The target is bacterial chloramphenicol acetyltransferase.

Target sequence: MDNSFYSRDELAGLGLKSYGENVLISRFARLYSPGTIEIGSHVRIDDFCILSGTIKLGSHIHISAYCALYGKFGIVMEDYSGLSPRCTVFSATDDFSGDYLIGPMVDESLTNVTGGEVRIGRYSQLGAGCVVMPKVKIGEGVALGAMSLVLKDIDPWKIYKGIPATHHKDRSRKMLDFLR

Starting binder sequence: SDQLTPEQVQQTIDEIRQKAAQARATGDEELELNLKMQIIELIDWLEIYNDEFDADAMFDEIS

Predicted starting complex, target first:
Amino acid sequence: MDNSFYSRDELAGLGLKSYGENVLISRFARLYSPGTIEIGSHVRIDDFCILSGTIKLGSHIHISAYCALYGKFGIVMEDYSGLSPRCTVFSATDDFSGDYLIGPMVDESLTNVTGGEVRIGRYSQLGAGCVVMPKVKIGEGVALGAMSLVLKDIDPWKIYKGIPATHHKDRSRKMLDFLR
Amino acid sequence: SDQLTPEQVQQTIDEIRQKAAQARATGDEELELNLKMQIIELIDWLEIYNDEFDADAMFDEIS
């Protein structure tokens, strides 16, 4: 089967901090600072993803095409979590108040980049086009509707959606029985 | 609206369940898990966008 994934030998040469068994990373994905990226087993990262900085992926994770994980201050995705296409996860943000300059092409002393670790809990699935802001902890078993903007922590086994994302309803825990 | 009908969702789930059963019969545990996760994505979509949908009942039926 023809595919875009790195071969076993190529994967070993990428400089990842660690990775387990059955790790499939597209050649069209871009890894920045791979020495700070840890990956468990049974992980697939599709075309045109950006993974940058400190990132820890558990096992049984699918990161669909066009996702961007900006891990300057850390991103953790726990086992069985997943990103649908075009999700963006920010562990850092510029200050848009108007009091500071923005972006990497100005003197850093004139900027105010802040942030903190983002965590995406076990069994959580983000719908296509979701955006997660710094410091957010998404609990276990969360489902996010497409195009949601997550500004705040989400308690376990909830469904959120919208811009900004708000609580919709409880998520069925019976998916765990079905998986058995 | 352009929402999937219950019949369309059920037919799609049934098709994926058949493929998952085949994967299980041949010992392809990773394919079986992948196919079950696809079913869960369909159920999630309905839970999110169909206020009348009962995900617990659906999982009881297909488990």

All structures and binding outcomes here are computed predictions, not measurements.

## Variant 1: I62→L

The starting binder is the first baseline. Its I62, in helix 3, rests against the target's F178. What does leucine do there?

Predicted affinity is essentially unchanged, so the baseline stays. L62 also meets F178, which seems to accept either hydrophobic shape.

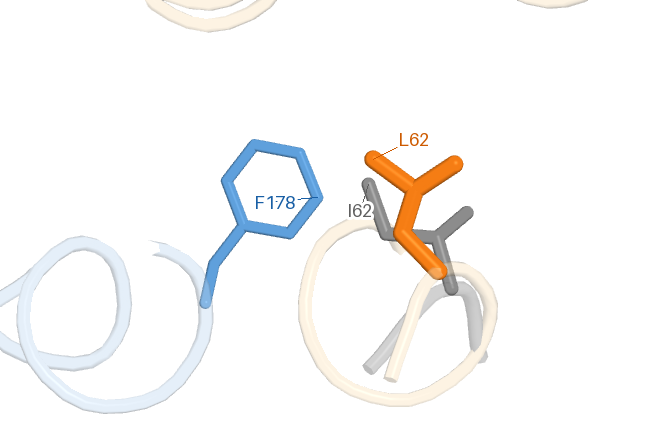
I62→L beside target F178, with old side chains gray, new ones orange and target residues blue. The close-ups each come from a single predicted structure, whose polar contacts are dashed; the text follows the consensus of the predictions, so the two can differ.

## Variant 2: Y49→H + F59→K + I62→Y

The binder's Y49 hydrogen-bonds to the backbone of target A146, F59 lies against target S172, K174, M175 and F178, and I62 meets F178. How do three more polar residues fare?

Predicted affinity decreases sharply, and the binder cannot be placed reliably. Lysine may suit F59's largely hydrophobic site poorly, but no edit is tested alone.

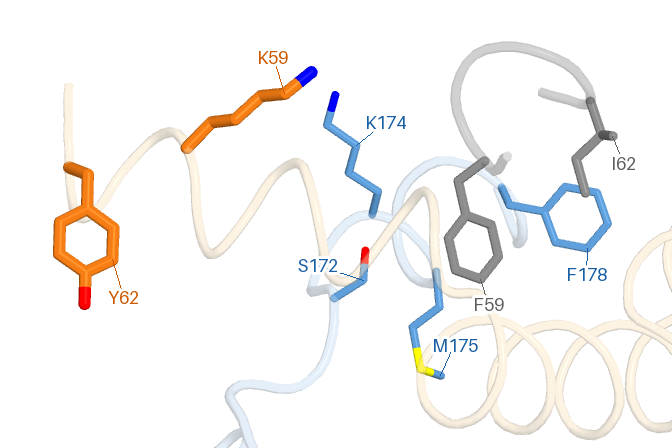
F59→K + I62→Y overlaid on the baseline pose, near target S172, K174, M175 and F178.

## Variant 3: D56→T

In helix 3, D56 hydrogen-bonds to target S172 and leans on K174. What happens with threonine?

A large decrease in predicted affinity follows, with no dependable binding position. A carboxylate probably suits this spot between a hydroxyl and a lysine better.

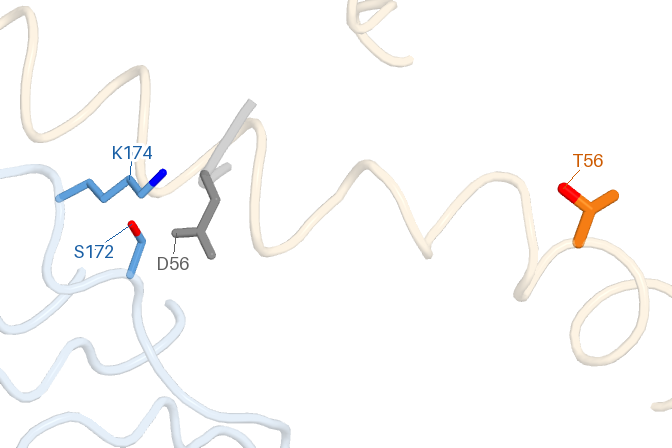
D56→T overlaid on the baseline pose, near target S172 and K174.

## Variant 4: D51→N

The binder's loop residue D51 only grazes target H168. What comes of removing its charge?

Predicted affinity decreases steeply, leaving the binder's placement uncertain. So faint a contact does not explain this.

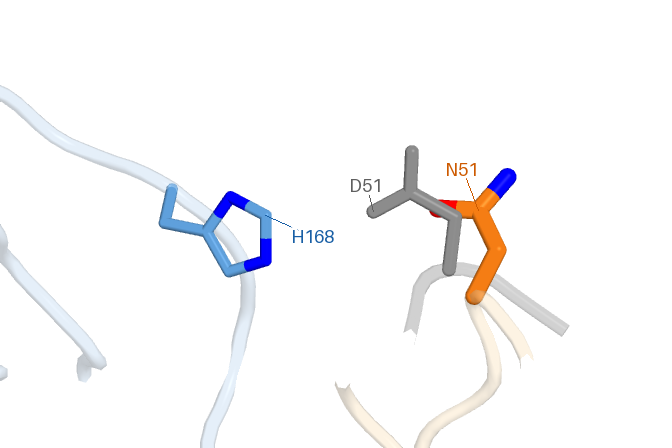
D51→N overlaid on the baseline pose, near target H168.

## Variant 5: E47→D

In helix 2, E47 touches target I159, bonds through its own backbone to H168, and hydrogen-bonds to the backbone of S172. How does a shorter acid compare?

Predicted affinity decreases greatly, and no reliable complex emerges. The contacts alone leave the cause unclear.

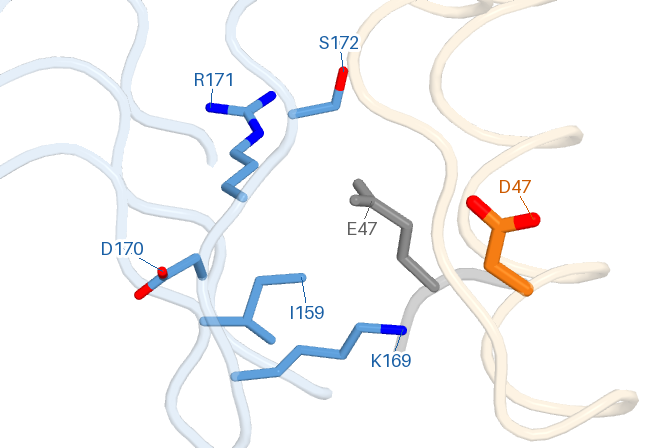
E47→D overlaid on the baseline pose, near target I159, K169 and S172.

## Variant 6: I39→L

I39, in helix 2, presses against target F178. What does leucine do on this side of the ring?

Here predicted affinity decreases heavily, and the pose becomes uncertain. Both residues are hydrophobic, so the exact shape may matter.

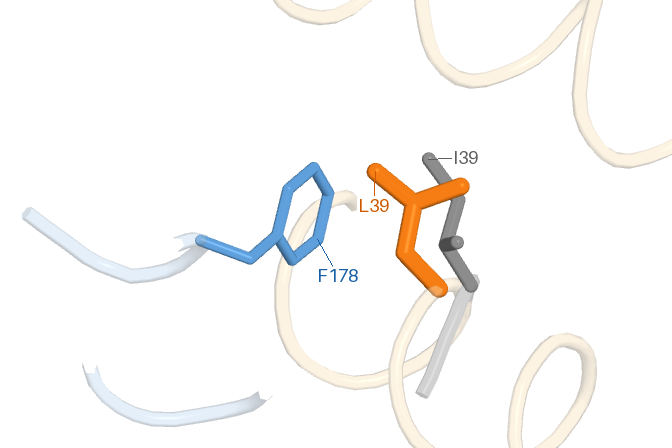
I39→L overlaid on the baseline pose, near target F178.

## Variant 7: E47→S

Back to E47, with its contacts to target I159, H168 and S172. What if it becomes a small, neutral serine?

Predicted affinity increases, and this variant becomes the baseline. S47 gives up I159 and S172 but makes backbone hydrogen bonds to both H168 and K169. Elsewhere, binder E30 loses a bond to target N22. A small side chain may let the backbone settle against this target strand.

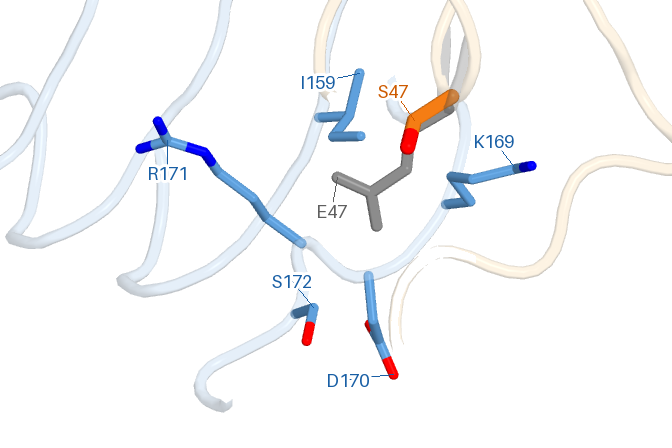
E47→S near target I159, K169 and S172.

## Variant 8: K36→M + S47→D + N50→S

The binder's K36 hydrogen-bonds to the backbone of target F178 and lies against F178 and L179. S47 bonds to H168 and K169, while N50 brushes K169. What does changing all three do?

Predicted affinity decreases. D47 keeps the backbone bonds, touches I159 and gains a salt bridge to K169, and S50 still brushes K169. M36 retains the packing but loses the hydrogen bond, a possible cause.

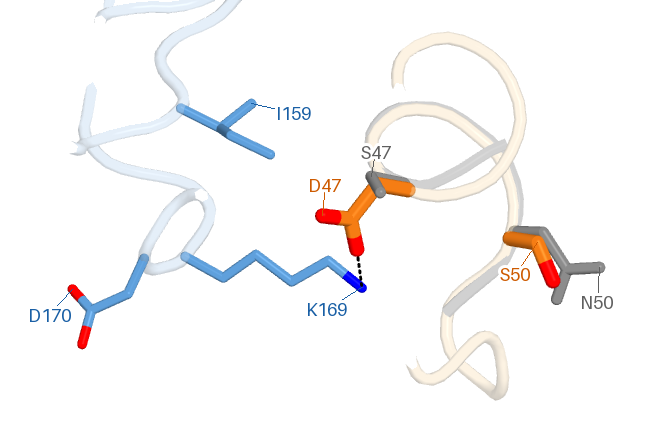
S47→D + N50→S near target I159, K169 and D170.

## Variant 9: S47→I + D60→Q + S63→A

Besides S47's bonds to target H168 and K169, this involves D60's salt bridge with K174 and S63's faint contact with F178. How does the trio fare?

The decrease in predicted affinity is large, and the binding position is in doubt. Bulk at 47 or the missing charge at 60 could be responsible.

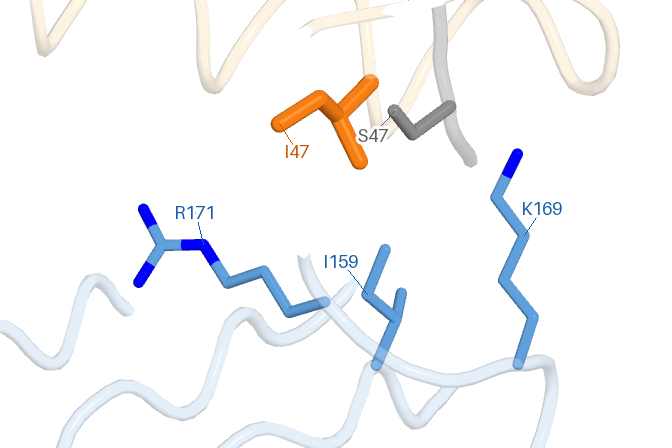
S47→I near target I159, K169 and R171.

## Variant 10: S47→E + N50→Q + F59→E

S47 bonds to target H168 and K169, N50 skims K169, and F59 covers S172, K174, M175 and F178. What follows from two acids and a longer amide?

Predicted affinity decreases sharply, without a trustworthy pose. The variant undoes the helpful serine and swaps a well-packed ring for a charge, and both may contribute.

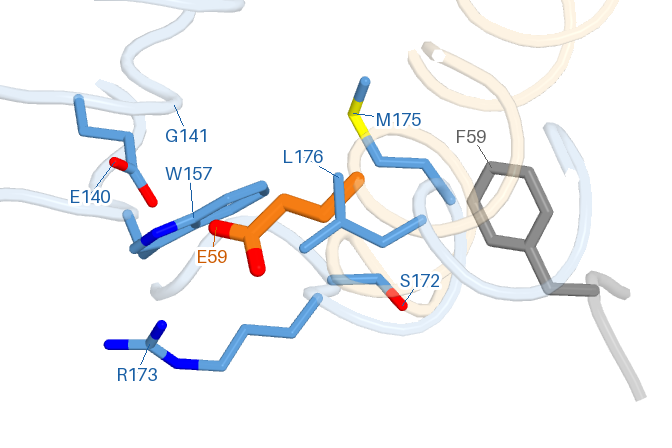
F59→E overlaid on the baseline pose, with target residues including W157, S172 and M175.

## Variant 11: E29→P + E30→D + N34→D

In helix 2, E30 touches and hydrogen-bonds to target H42, while E29 and N34 make no lasting contact. What do edits at this fringe do?

Predicted affinity increases, and all three edits join S47 in the baseline. None of the new residues holds a contact, though the binder's D2 gains a salt bridge with target K161. The effect may be indirect, through the binder's shape or charge, and no single edit can be credited.

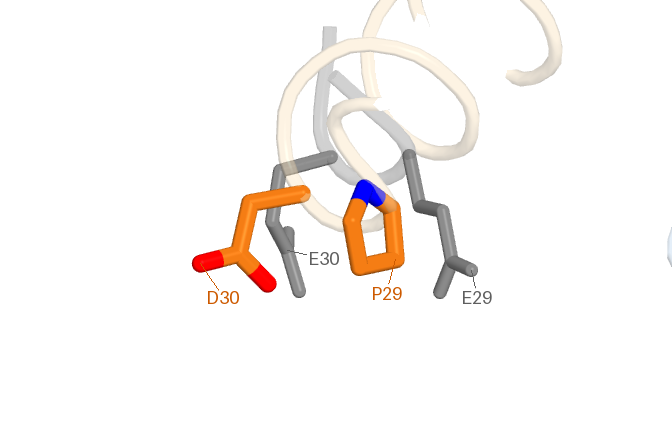
E30→D + E29→P, with the old binder overlaid on the new pose and no target residue close enough to draw.

## Variant 12: Q38→E + S47→D + I48→M

Q38 stays clear of the target, and S47 bonds to its H168 and K169. I48 sits against target G145 and I159, with backbone bonds to K161 and H168. What is the combined effect?

Predicted affinity holds about level, so the baseline stays. E38 remains uninvolved, D47 forms a salt bridge with K169, and M48 also reaches A143 and L144. However, binder Y49 loses its bond to A146, so gains and losses may cancel.

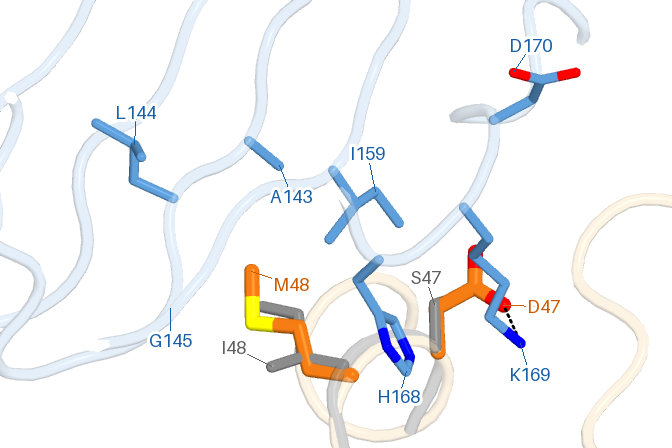
I48→M + S47→D near target A143, L144, G145, I159 and K169.

## Variant 13: K36→M + S47→D + F59→Y

K36 bonds to the backbone of target F178, S47 to H168 and K169, and F59 spans S172, K174, M175 and F178. How does this combination compare?

Predicted affinity decreases. Y59 keeps the ring's contacts, but M36 loses its hydrogen bond and D47 trades its backbone bonds for a K169 salt bridge. Elsewhere, the binder gains contacts with target N22, H42 and H60, and loses those of D2 with K161 and M37 with L179. Both variants carrying M36 fall behind, though neither isolates it.

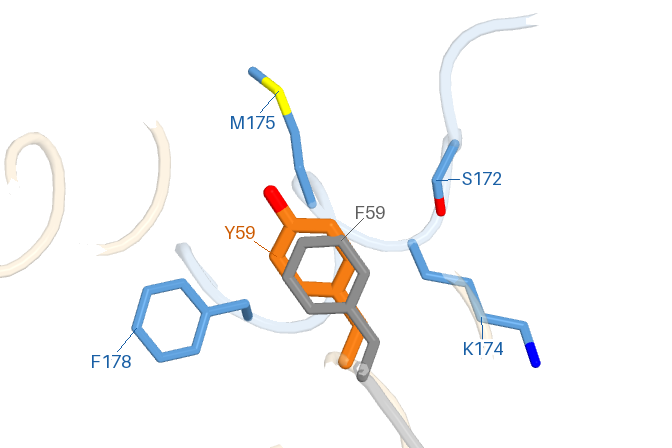
F59→Y near target S172, K174, M175 and F178.

## Variant 14: L33→R + I39→V + D56→S

L33 grazes target L179, I39 meets F178, and D56 engages S172 and K174. What happens when all three are replaced?

Predicted affinity decreases greatly, with no reliable placement. Positions 39 and 56 were each sensitive alone, making them the likelier causes.

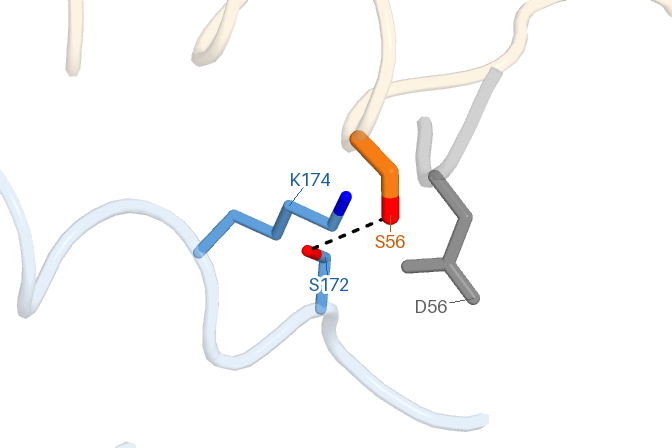
D56→S near target S172 and K174.

## Variant 15: I48→V

I48 lies against target G145 and I159 and bonds through its backbone to K161 and H168. What does trimming one carbon do?

There is little change in predicted affinity, and the baseline stands. V48 touches K161 instead of I159 and keeps both backbone bonds, which may matter more than side-chain size.

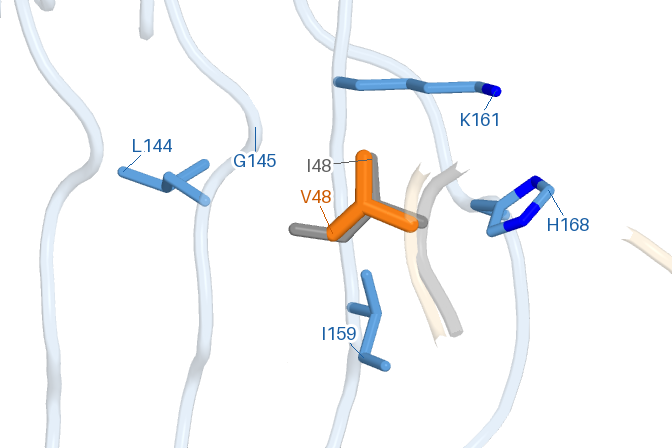
I48→V near target G145, I159, K161 and H168.

## Variant 16: D51→N + F59→L + D60→N

D51 now has a backbone bond to target K169, F59 covers S172, K174, M175 and F178, and D60 pairs with K174. What comes of two amides and a leucine?

The result is a decrease in predicted affinity. N51 loses its bond, L59 retains only K174 and F178, and N60 forms no salt bridge. Any of these losses could contribute.

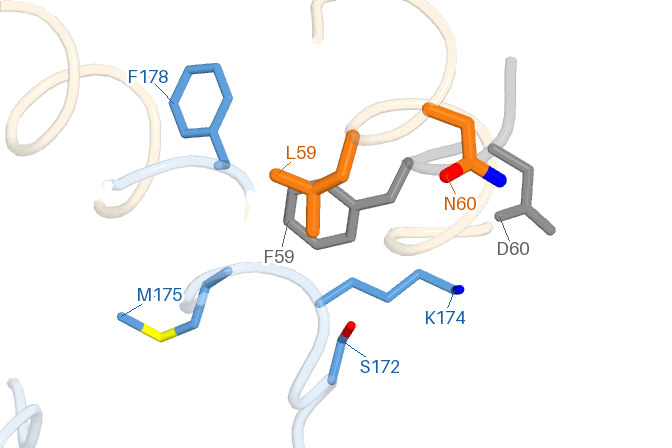
F59→L + D60→N near target S172, K174, M175 and F178.

## Variant 17: D2→E + D56→Q + F59→L

D2 pairs with target K161, D56 bonds to S172 and touches K174, and F59 fills its site beside F178. How do two longer side chains and a smaller one fare?

Predicted affinity decreases steeply. E2 loses the salt bridge, Q56 and L59 both lose S172, and binder I40 leaves L179. This is consistent with a need for aspartate at 56, although the edits are not separated.

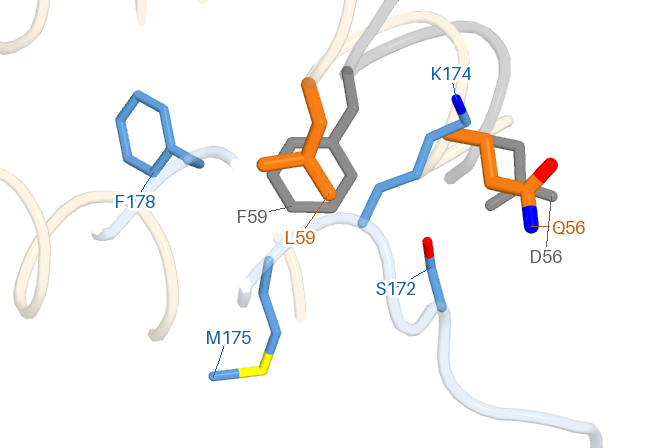
F59→L + D56→Q near target S172, K174, M175 and F178.

## What the predictions favor

The best design is variant 11, carrying E29→P + E30→D + N34→D + E47→S. Its predicted affinity is far higher than the starting binder's, and its modelled interface is confident.

Final binder sequence: SDQLTPEQVQQTIDEIRQKAAQARATGDPDLELDLKMQIIELIDWLSIYNDEFDADAMFDEIS

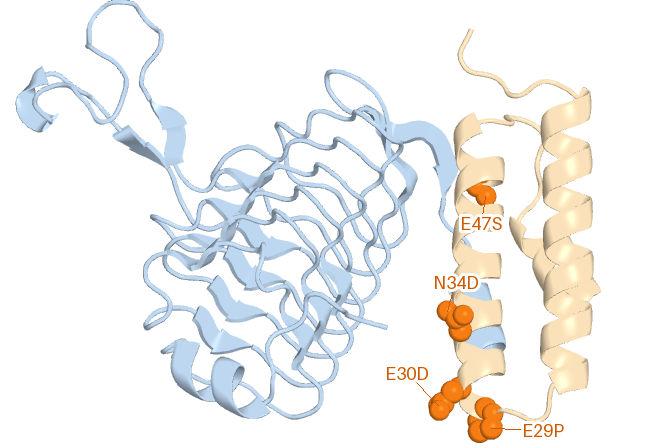
The final complex, with the target pale blue, the binder pale orange and side chains changed from the start as orange spheres.

The predictions favor hydrophobic cover for the target's M175, F178 and L179, supplied by binder M37, I39, I40, F59 and I62. Isoleucine is preferred to leucine at 39, while either serves at 62. Binder K36 adds a hydrogen bond to the backbone of F178.

Along the target's strands, backbone hydrogen bonds dominate: binder positions 47, 48, 50, 51 and 53 engage K161, H168 and K169. Serine does best at 47, and 48 accepts isoleucine or valine. Nearby, binder Y49 bonds to target A146.

Acids complete the interface, with binder D2 facing target K161, D44 facing R171, D56 facing S172 and K174, and D60 facing K174. The predictions argue against neutralizing D51 or D56 and, less directly, against replacing K36 or D60 or putting a charge at 59. Extra contacts alone do not ensure higher predicted affinity.